Client: The target is the bacillithiol system redox-active protein YtxJ, from bacteria: MGLFSRNKSKPEAKPIKVWNELSSIEQLNELVVAAQDKPVVIFKHSTRCGISSMAWNSFRNNWTSEDTLADVYVLDLLNHRDVSNEITEVTGVYHQSPQAIVLKGAEVIYEATHSGIDARQIESILRKR

The starting nanobody, numbered sequentially along its chain, is: QVKLEESGGGLVQAGRSLRLSCAASEHTDSLSAMGWFRQAPGKERESVAVIDLRTGSASYADSVKGRFTISRDNAKKTLYLQMNSLKPEDTAVYYCAAQPYEDPDLDSWGQGTQVTVSS

The two are predicted to dock like this:
Amino acid sequence: MGLFSRNKSKPEAKPIKVWNELSSIEQLNELVVAAQDKPVVIFKHSTRCGISSMAWNSFRNNWTSEDTLADVYVLDLLNHRDVSNEITEVTGVYHQSPQAIVLKGAEVIYEATHSGIDARQIESILRKR
Amino acid sequence: QVKLEESGGGLVQAGRSLRLSCAASEHTDSLSAMGWFRQAPGKERESVAVIDLRTGSASYADSVKGRFTISRDNAKKTLYLQMNSLKPEDTAVYYCAAQPYEDPDLDSWGQGTQVTVSS
Repeated sequence: MGLFSRNKSKPEAKPIKVWNELSSIEQLNELVVAAQDKPVVIFKHSTRCGISSMAWNSFRNNWTSEDTLADVYVLDLLNHRDVSNEITEVTGVYHQSPQAIVLKGAEVIYEATHSGIDARQIESILRKR
Repeated sequence: QVKLEESGGGLVQAGRSLRLSCAASEHTDSLSAMGWFRQAPGKERESVAVIDLRTGSASYADSVKGRFTISRDNAKKTLYLQMNSLKPEDTAVYYCAAQPYEDPDLDSWGQGTQVTVSS
């Protein structure tokens, strides 16, 4: 089976990270349990908010670690408000958008909003623990 | 609903400076974040700068880092964008946006102010 070679176009893409989608309360409950063994990063993102999009783009551009450091999830807030509400209930962290929350064990070890979200700082915290 | 009104745009020669203002109808304590965005003719709207109003932390698009500064004056309910070393590619309509603290999932927008940078 020969596939004819493509390719004169040159992609300008950064390496694509695989981001997990968080889309249900059941999944959130599993993540909270899994955080006992491996840190979980939850990025709460409003897809129709320009301020949220700037933060999400900055986070993605600056996150250099492989998925062995933490499991990274993005929550589409506008389509999963029930999950967003449940995050507040299980973590005690007041809702903001955009917001990054890092779980390890039973503990929230990082929370930040908007321009305070710093992927490098999260990676640094996770490497020390 | 917060009302936002931009001002300070105009025609300016490349290499010069402008300062944009955004007057908000509400005190910034009711807002969680504010930002500046721009849209050039035939292009998608892009983010320029955002400030977190709780912490004062700011972030910038790569294309404006080192040239633009976002700031606020709480007493005047005003957001600023200082634009230095302007280039023709900075030509756009500039919009102010804000997120309410109580409902941060969506943002409110002003009508925009035109900035035109000539060579």

Consultant: Every structure and binding change here is a computed prediction, not a measurement.

Client: Does Ser57Ala, in the binder's CDR2, weaken or strengthen binding?

Consultant: Strengthens, by prediction, so this variant becomes the reference. Serine packs against and hydrogen-bonds with target Ser115; alanine keeps only the packing. The binder's Val50 and Ser59 gain hydrogen bonds to Ser115, while its Asp52 loses one. The hydroxyl seems dispensable, perhaps because neighbours can take over.

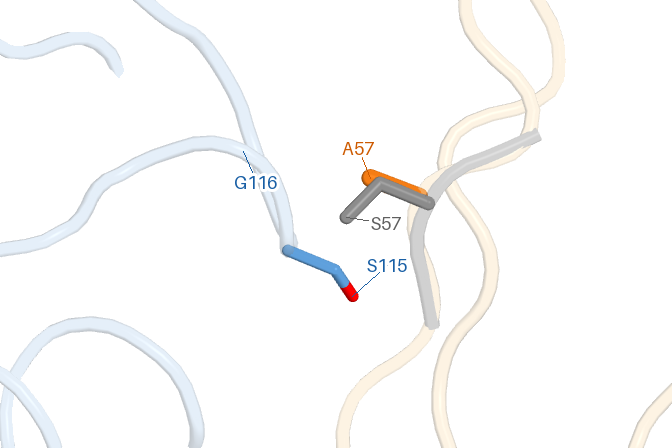
Ser57Ala beside target Ser115 and Gly116, with the old side chain gray, the new one orange and target residues blue. Throughout, dashed lines are the polar contacts of just the one model drawn; the description keeps to bonds found in a majority of the models.

Client: Does Asp52Leu, also in CDR2, undermine what the reference does well?

Consultant: Yes, it undermines predicted binding. Aspartate hydrogen-bonds to target Thr113 and His114, whereas leucine has no polar side-chain atoms and only grazes them. The binder's Ala33 and Val50 lose packing too, so the disturbance appears to spread.

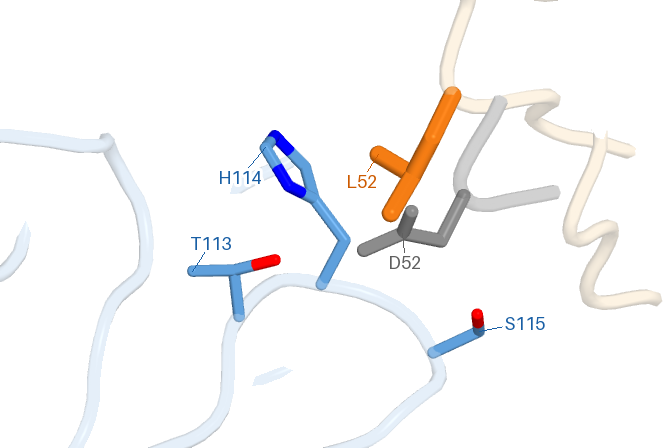
Asp52Leu with target Thr113, His114 and Ser115.

Client: True or false: Asp52Glu strengthens binding.

Consultant: False; predicted binding gets much weaker. The variant has no reliable placement on the target, so its contacts can't be read. Glutamate keeps the charge but is a carbon longer, which suggests the bonds to target Thr113 and His114 depend on aspartate's short reach.

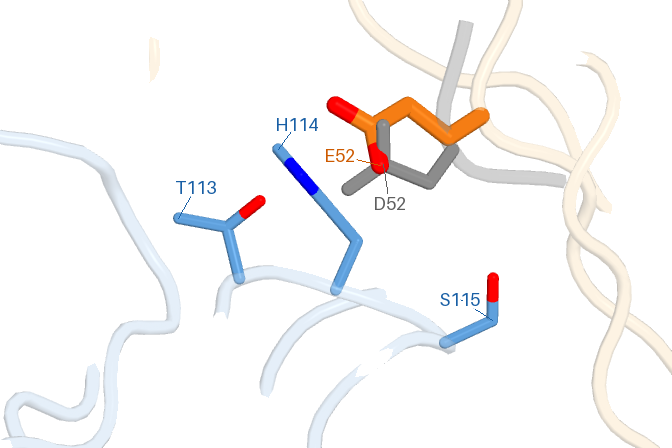
Asp52Glu with target Thr113, His114 and Ser115.

Client: Assuming the CDR3 variant Asp105Gln were built, would it beat the reference?

Consultant: Probably not; it is predicted to fall far short. Aspartate forms a salt bridge with target Arg81 and hydrogen-bonds to target His95, while its backbone bonds to target Ser46. With glutamine, the complex has no dependable arrangement. A longer, neutral amide cannot make the salt bridge, a plausible cause.

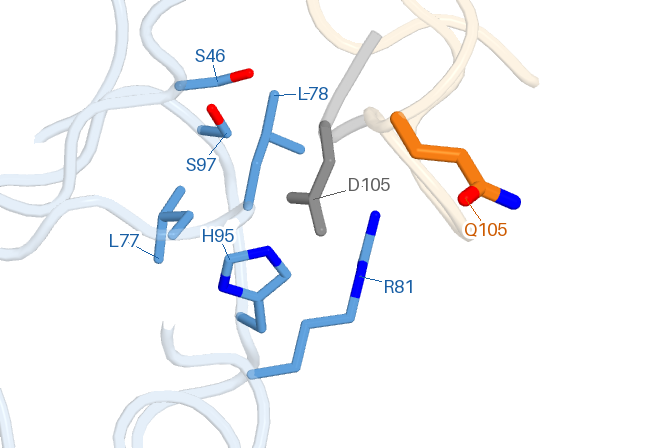
Asp105Gln, overlaid on the reference's pose, with target Ser46, Arg81 and His95.

Client: If Ala58Gly were made in CDR2, would binding suffer?

Consultant: Yes, it is expected to suffer. Both residues merely brush target Ser115, though the binder's Pro104 loses its packing on target Ser97. The local contacts don't explain the drop; glycine may make the backbone too flexible.

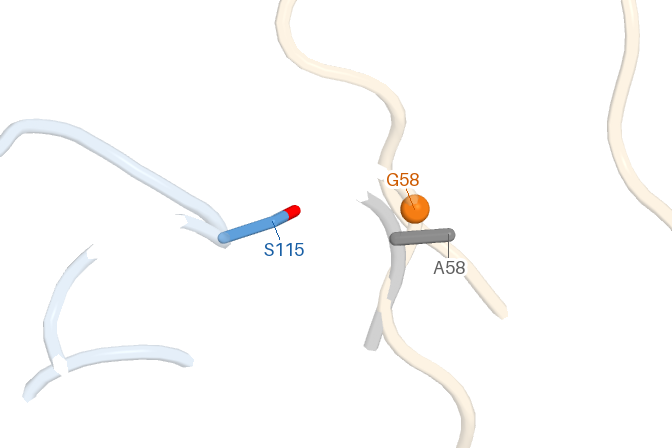
Ala58Gly near target Ser115.

Client: Does Asp105Lys weaken or strengthen binding?

Consultant: Weakens it greatly, in the prediction, and no trustworthy pose emerges. Lysine brings a positive charge where aspartate pairs with target Arg81. Together with the glutamine result, that points to a need for a short, negatively charged side chain.

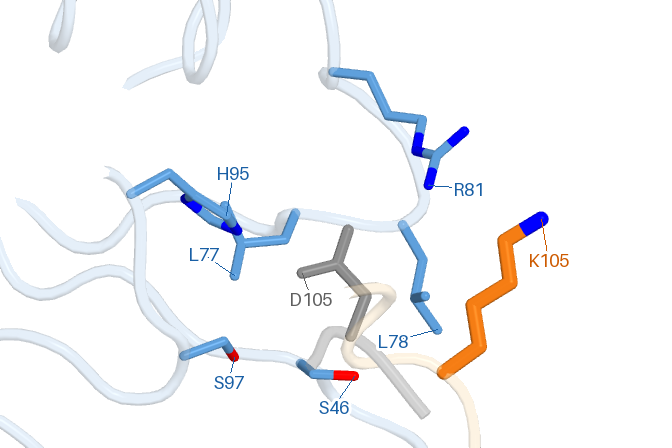
Asp105Lys with target Ser46, Arg81 and His95.

Client: Does Gln99Ile, in CDR3, undermine the reference?

Consultant: No, it builds on it with a large predicted gain and becomes the new reference. Glutamine packs on target Cys49 and Ile51 and hydrogen-bonds to target His114 and the Ser97 backbone. Isoleucine keeps the packing and gives up both bonds. Among other shifts, the binder's Ser32 now bonds to His114, and its Asp52 regains a backbone bond to target Ser115. A nonpolar side chain probably suits this greasy patch, since burying an amide means stripping away its water.

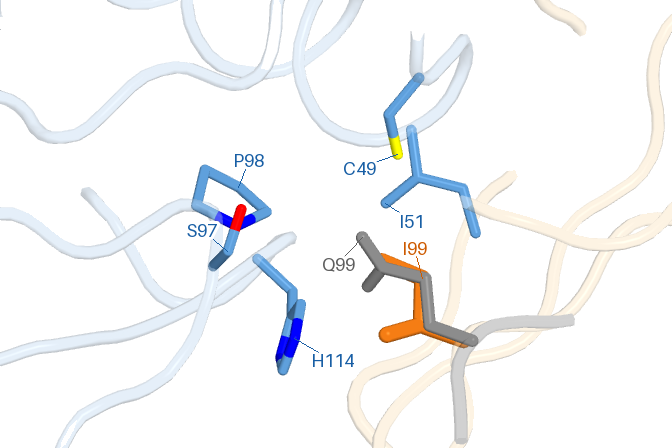
Gln99Ile with target Cys49, Ile51, Ser97 and His114.

Client: True or false: Ala33Phe, in CDR1, strengthens binding.

Consultant: False; modelled binding gets far weaker. Both side chains pack on target Ile51 and His114. With the ring present, however, the binder's Ser32 loses its bond to His114 and framework contacts with target Gly50 and Met54 are reshuffled. I infer that there is room for a methyl group but not a ring.

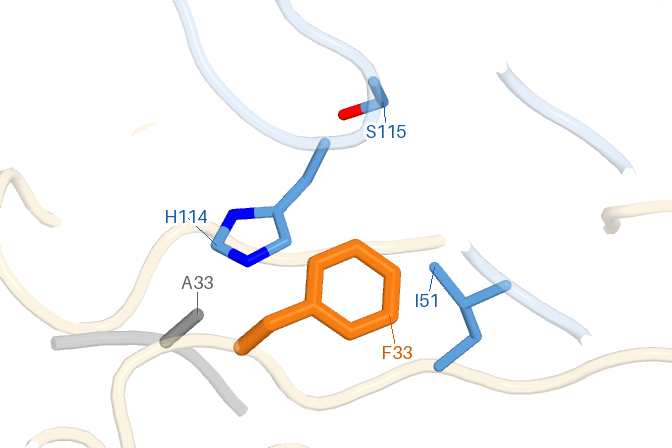
Ala33Phe with target Ile51, His114 and Ser115.

Client: Assuming Leu106Tyr were built in CDR3, would it beat the reference?

Consultant: Probably not; its predicted binding falls short. Tyrosine rests on target Arg48 and Leu78 just as leucine does, while the binder's Asp105 loses packing on target Leu77. The ring finds no new partner and may nudge its neighbour, but the contacts offer little explanation.

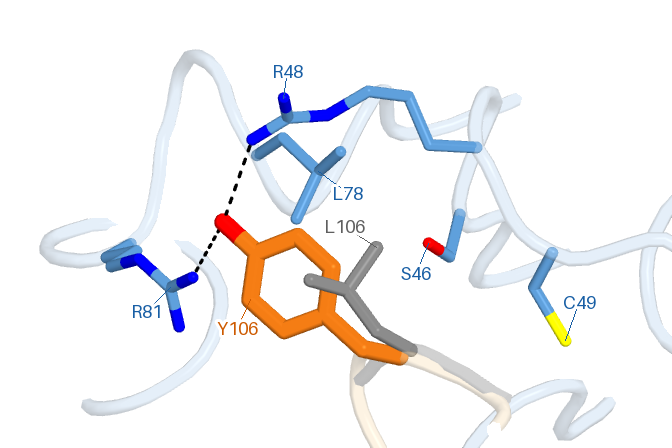
Leu106Tyr with target Arg48, Leu78 and Arg81.

Client: If Ser59Leu were made in CDR2, would binding suffer?

Consultant: No, it is predicted to improve, and this variant takes over as the reference. Serine by now hardly reaches target Met54 and Ser115. Leucine packs against both, and against target Ser58. It probably fills unused space and covers the nonpolar methionine.

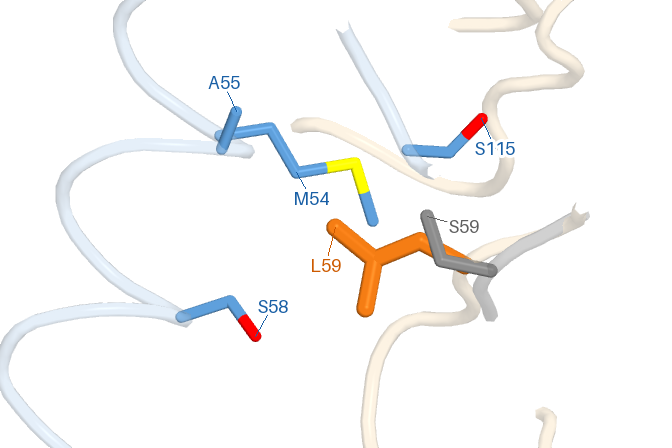
Ser59Leu with target Met54, Ser58 and Ser115.

Client: Does Asp107Lys, in CDR3, weaken or strengthen binding?

Consultant: Weakens, by a wide predicted margin. Aspartate packs on target Cys49 and hydrogen-bonds to the backbone of target Gly50 and Ile51; lysine holds no lasting contact. Those two residues begin a helix, where exposed backbone NH groups generally welcome a carboxylate. Lysine cannot accept such bonds, and scattered new packing elsewhere apparently fails to compensate.

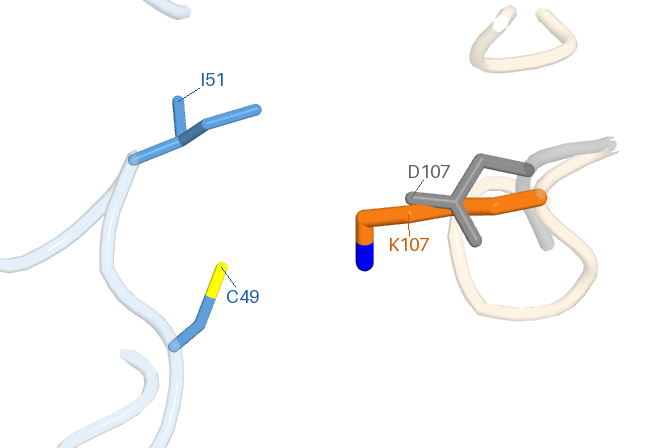
Asp107Lys by target Cys49 and Ile51, with the earlier binder overlaid on the variant's pose.

Client: Does Asp52Leu undermine the reference now that it carries Ile99 and Leu59?

Consultant: Yes, severely, according to the prediction. Aspartate here bonds to target Thr113 and His114 and, through its backbone, to target Ser115. With leucine, the binder's placement becomes uncertain. Added nonpolar packing elsewhere does not seem to replace this polar anchor.

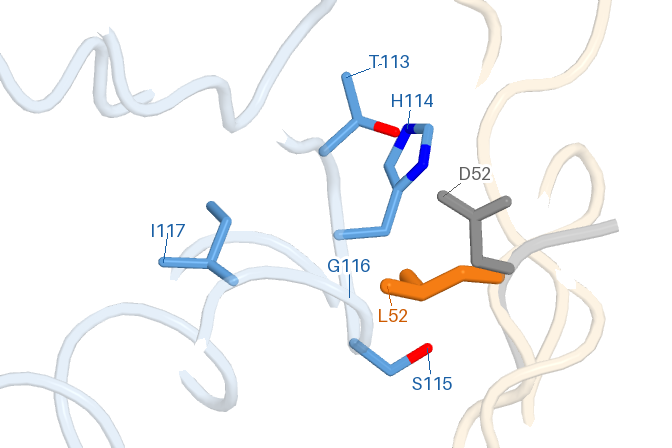
Asp52Leu, overlaid on the reference's pose, with target Thr113, His114 and Ser115.

Client: True or false: Leu59Ile strengthens binding.

Consultant: False; predicted binding is essentially unchanged, and leucine stays. Isoleucine keeps the packing on target Met54 and Ser115 but loses target Ser58. That contact looks optional, with nonpolar bulk mattering more than branching.

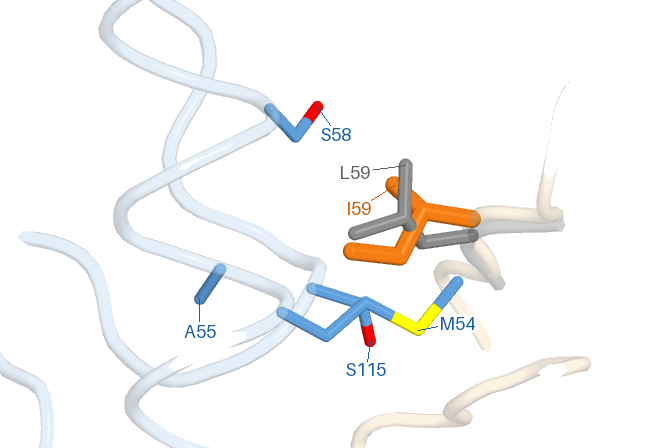
Leu59Ile with target Met54, Ser58 and Ser115.

Client: Assuming the CDR1 variant Gly35Pro were built, would it beat the reference?

Consultant: Probably not; it is computed to fall short. Proline packs on target Ile51, which glycine only skims. But the binder's Ala33 loses Ile51, its Phe37 loses target Gly50, and its Ser47 shifts from target Met54 to Gly50 and Ile51. The rigid ring may gain its contact by displacing better ones.

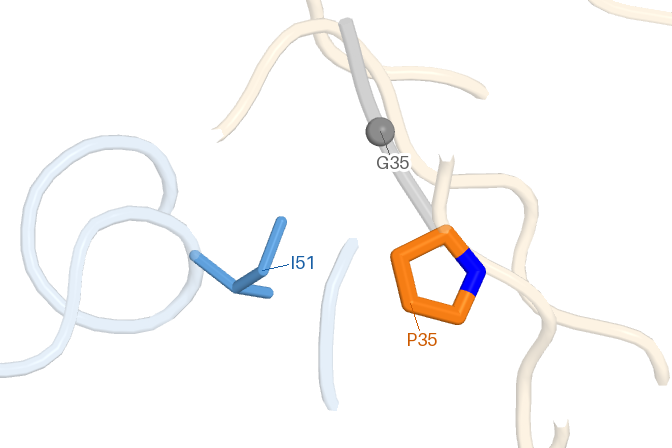
Gly35Pro beside target Ile51.

Client: If Ile99Gln were made, would binding suffer?

Consultant: Yes, it is predicted to suffer badly. Glutamine keeps the packing on target Cys49 and Ile51 and restores the hydrogen bonds to target His114 and the Ser97 backbone. This reversal supports the earlier inference: hydrogen bonds need not repay the cost of burying a polar group.

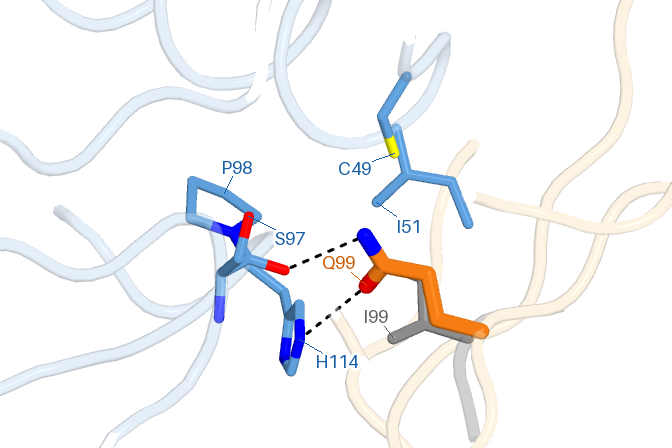
Ile99Gln with target Cys49, Ile51, Ser97 and His114.

Client: With Leu59 in the reference, does Leu106Tyr weaken or strengthen binding?

Consultant: Neither; predicted binding is steady, and the reference stands. Tyrosine again keeps leucine's packing on target Arg48 and Leu78, while the binder's Asp105 loses packing on target Arg81. The contacts don't show why it is tolerated this time, but it helps in neither setting.

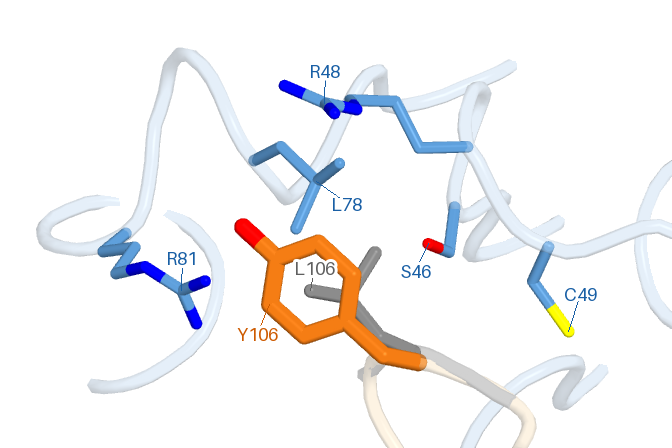
Leu106Tyr with target Arg48, Leu78 and Arg81.

Client: Which design comes out best overall?

Consultant: The one carrying Ser57Ala, Gln99Ile and Ser59Leu. It is predicted to bind far better than the starting nanobody, with a confidently modelled interface.

Its sequence is: QVKLEESGGGLVQAGRSLRLSCAASEHTDSLSAMGWFRQAPGKERESVAVIDLRTGAALYADSVKGRFTISRDNAKKTLYLQMNSLKPEDTAVYYCAAIPYEDPDLDSWGQGTQVTVSS

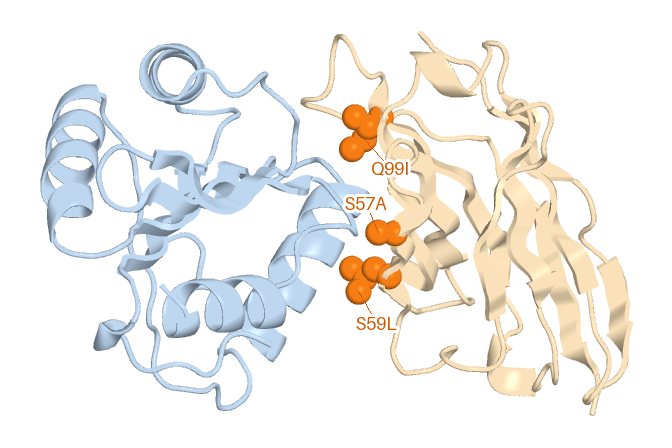
The whole final complex, with the target pale blue, the binder pale orange and side chains that differ from the start as orange spheres.

Client: What does this target want from a binder?

Consultant: The predictions favor nonpolar packing held in place by precise polar anchors. Those anchors are the binder's aspartates: Asp52 for target Thr113 and His114, Asp105 for target Arg81 and His95, and Asp107 for the backbone of target Gly50 and Ile51.

For packing, they favor isoleucine at binder position 99, against target Cys49 and Ile51, and leucine or isoleucine at 59, against target Met54. Leucine suffices at 106, against target Arg48 and Leu78. Small residues suit the binder's other tested positions: alanine at 33, 57 and 58, and glycine at 35.

They argue against lengthening the aspartates or removing their charge, burying glutamine at 99, crowding target Ile51 with phenylalanine at 33 or proline at 35, and placing glycine at 58.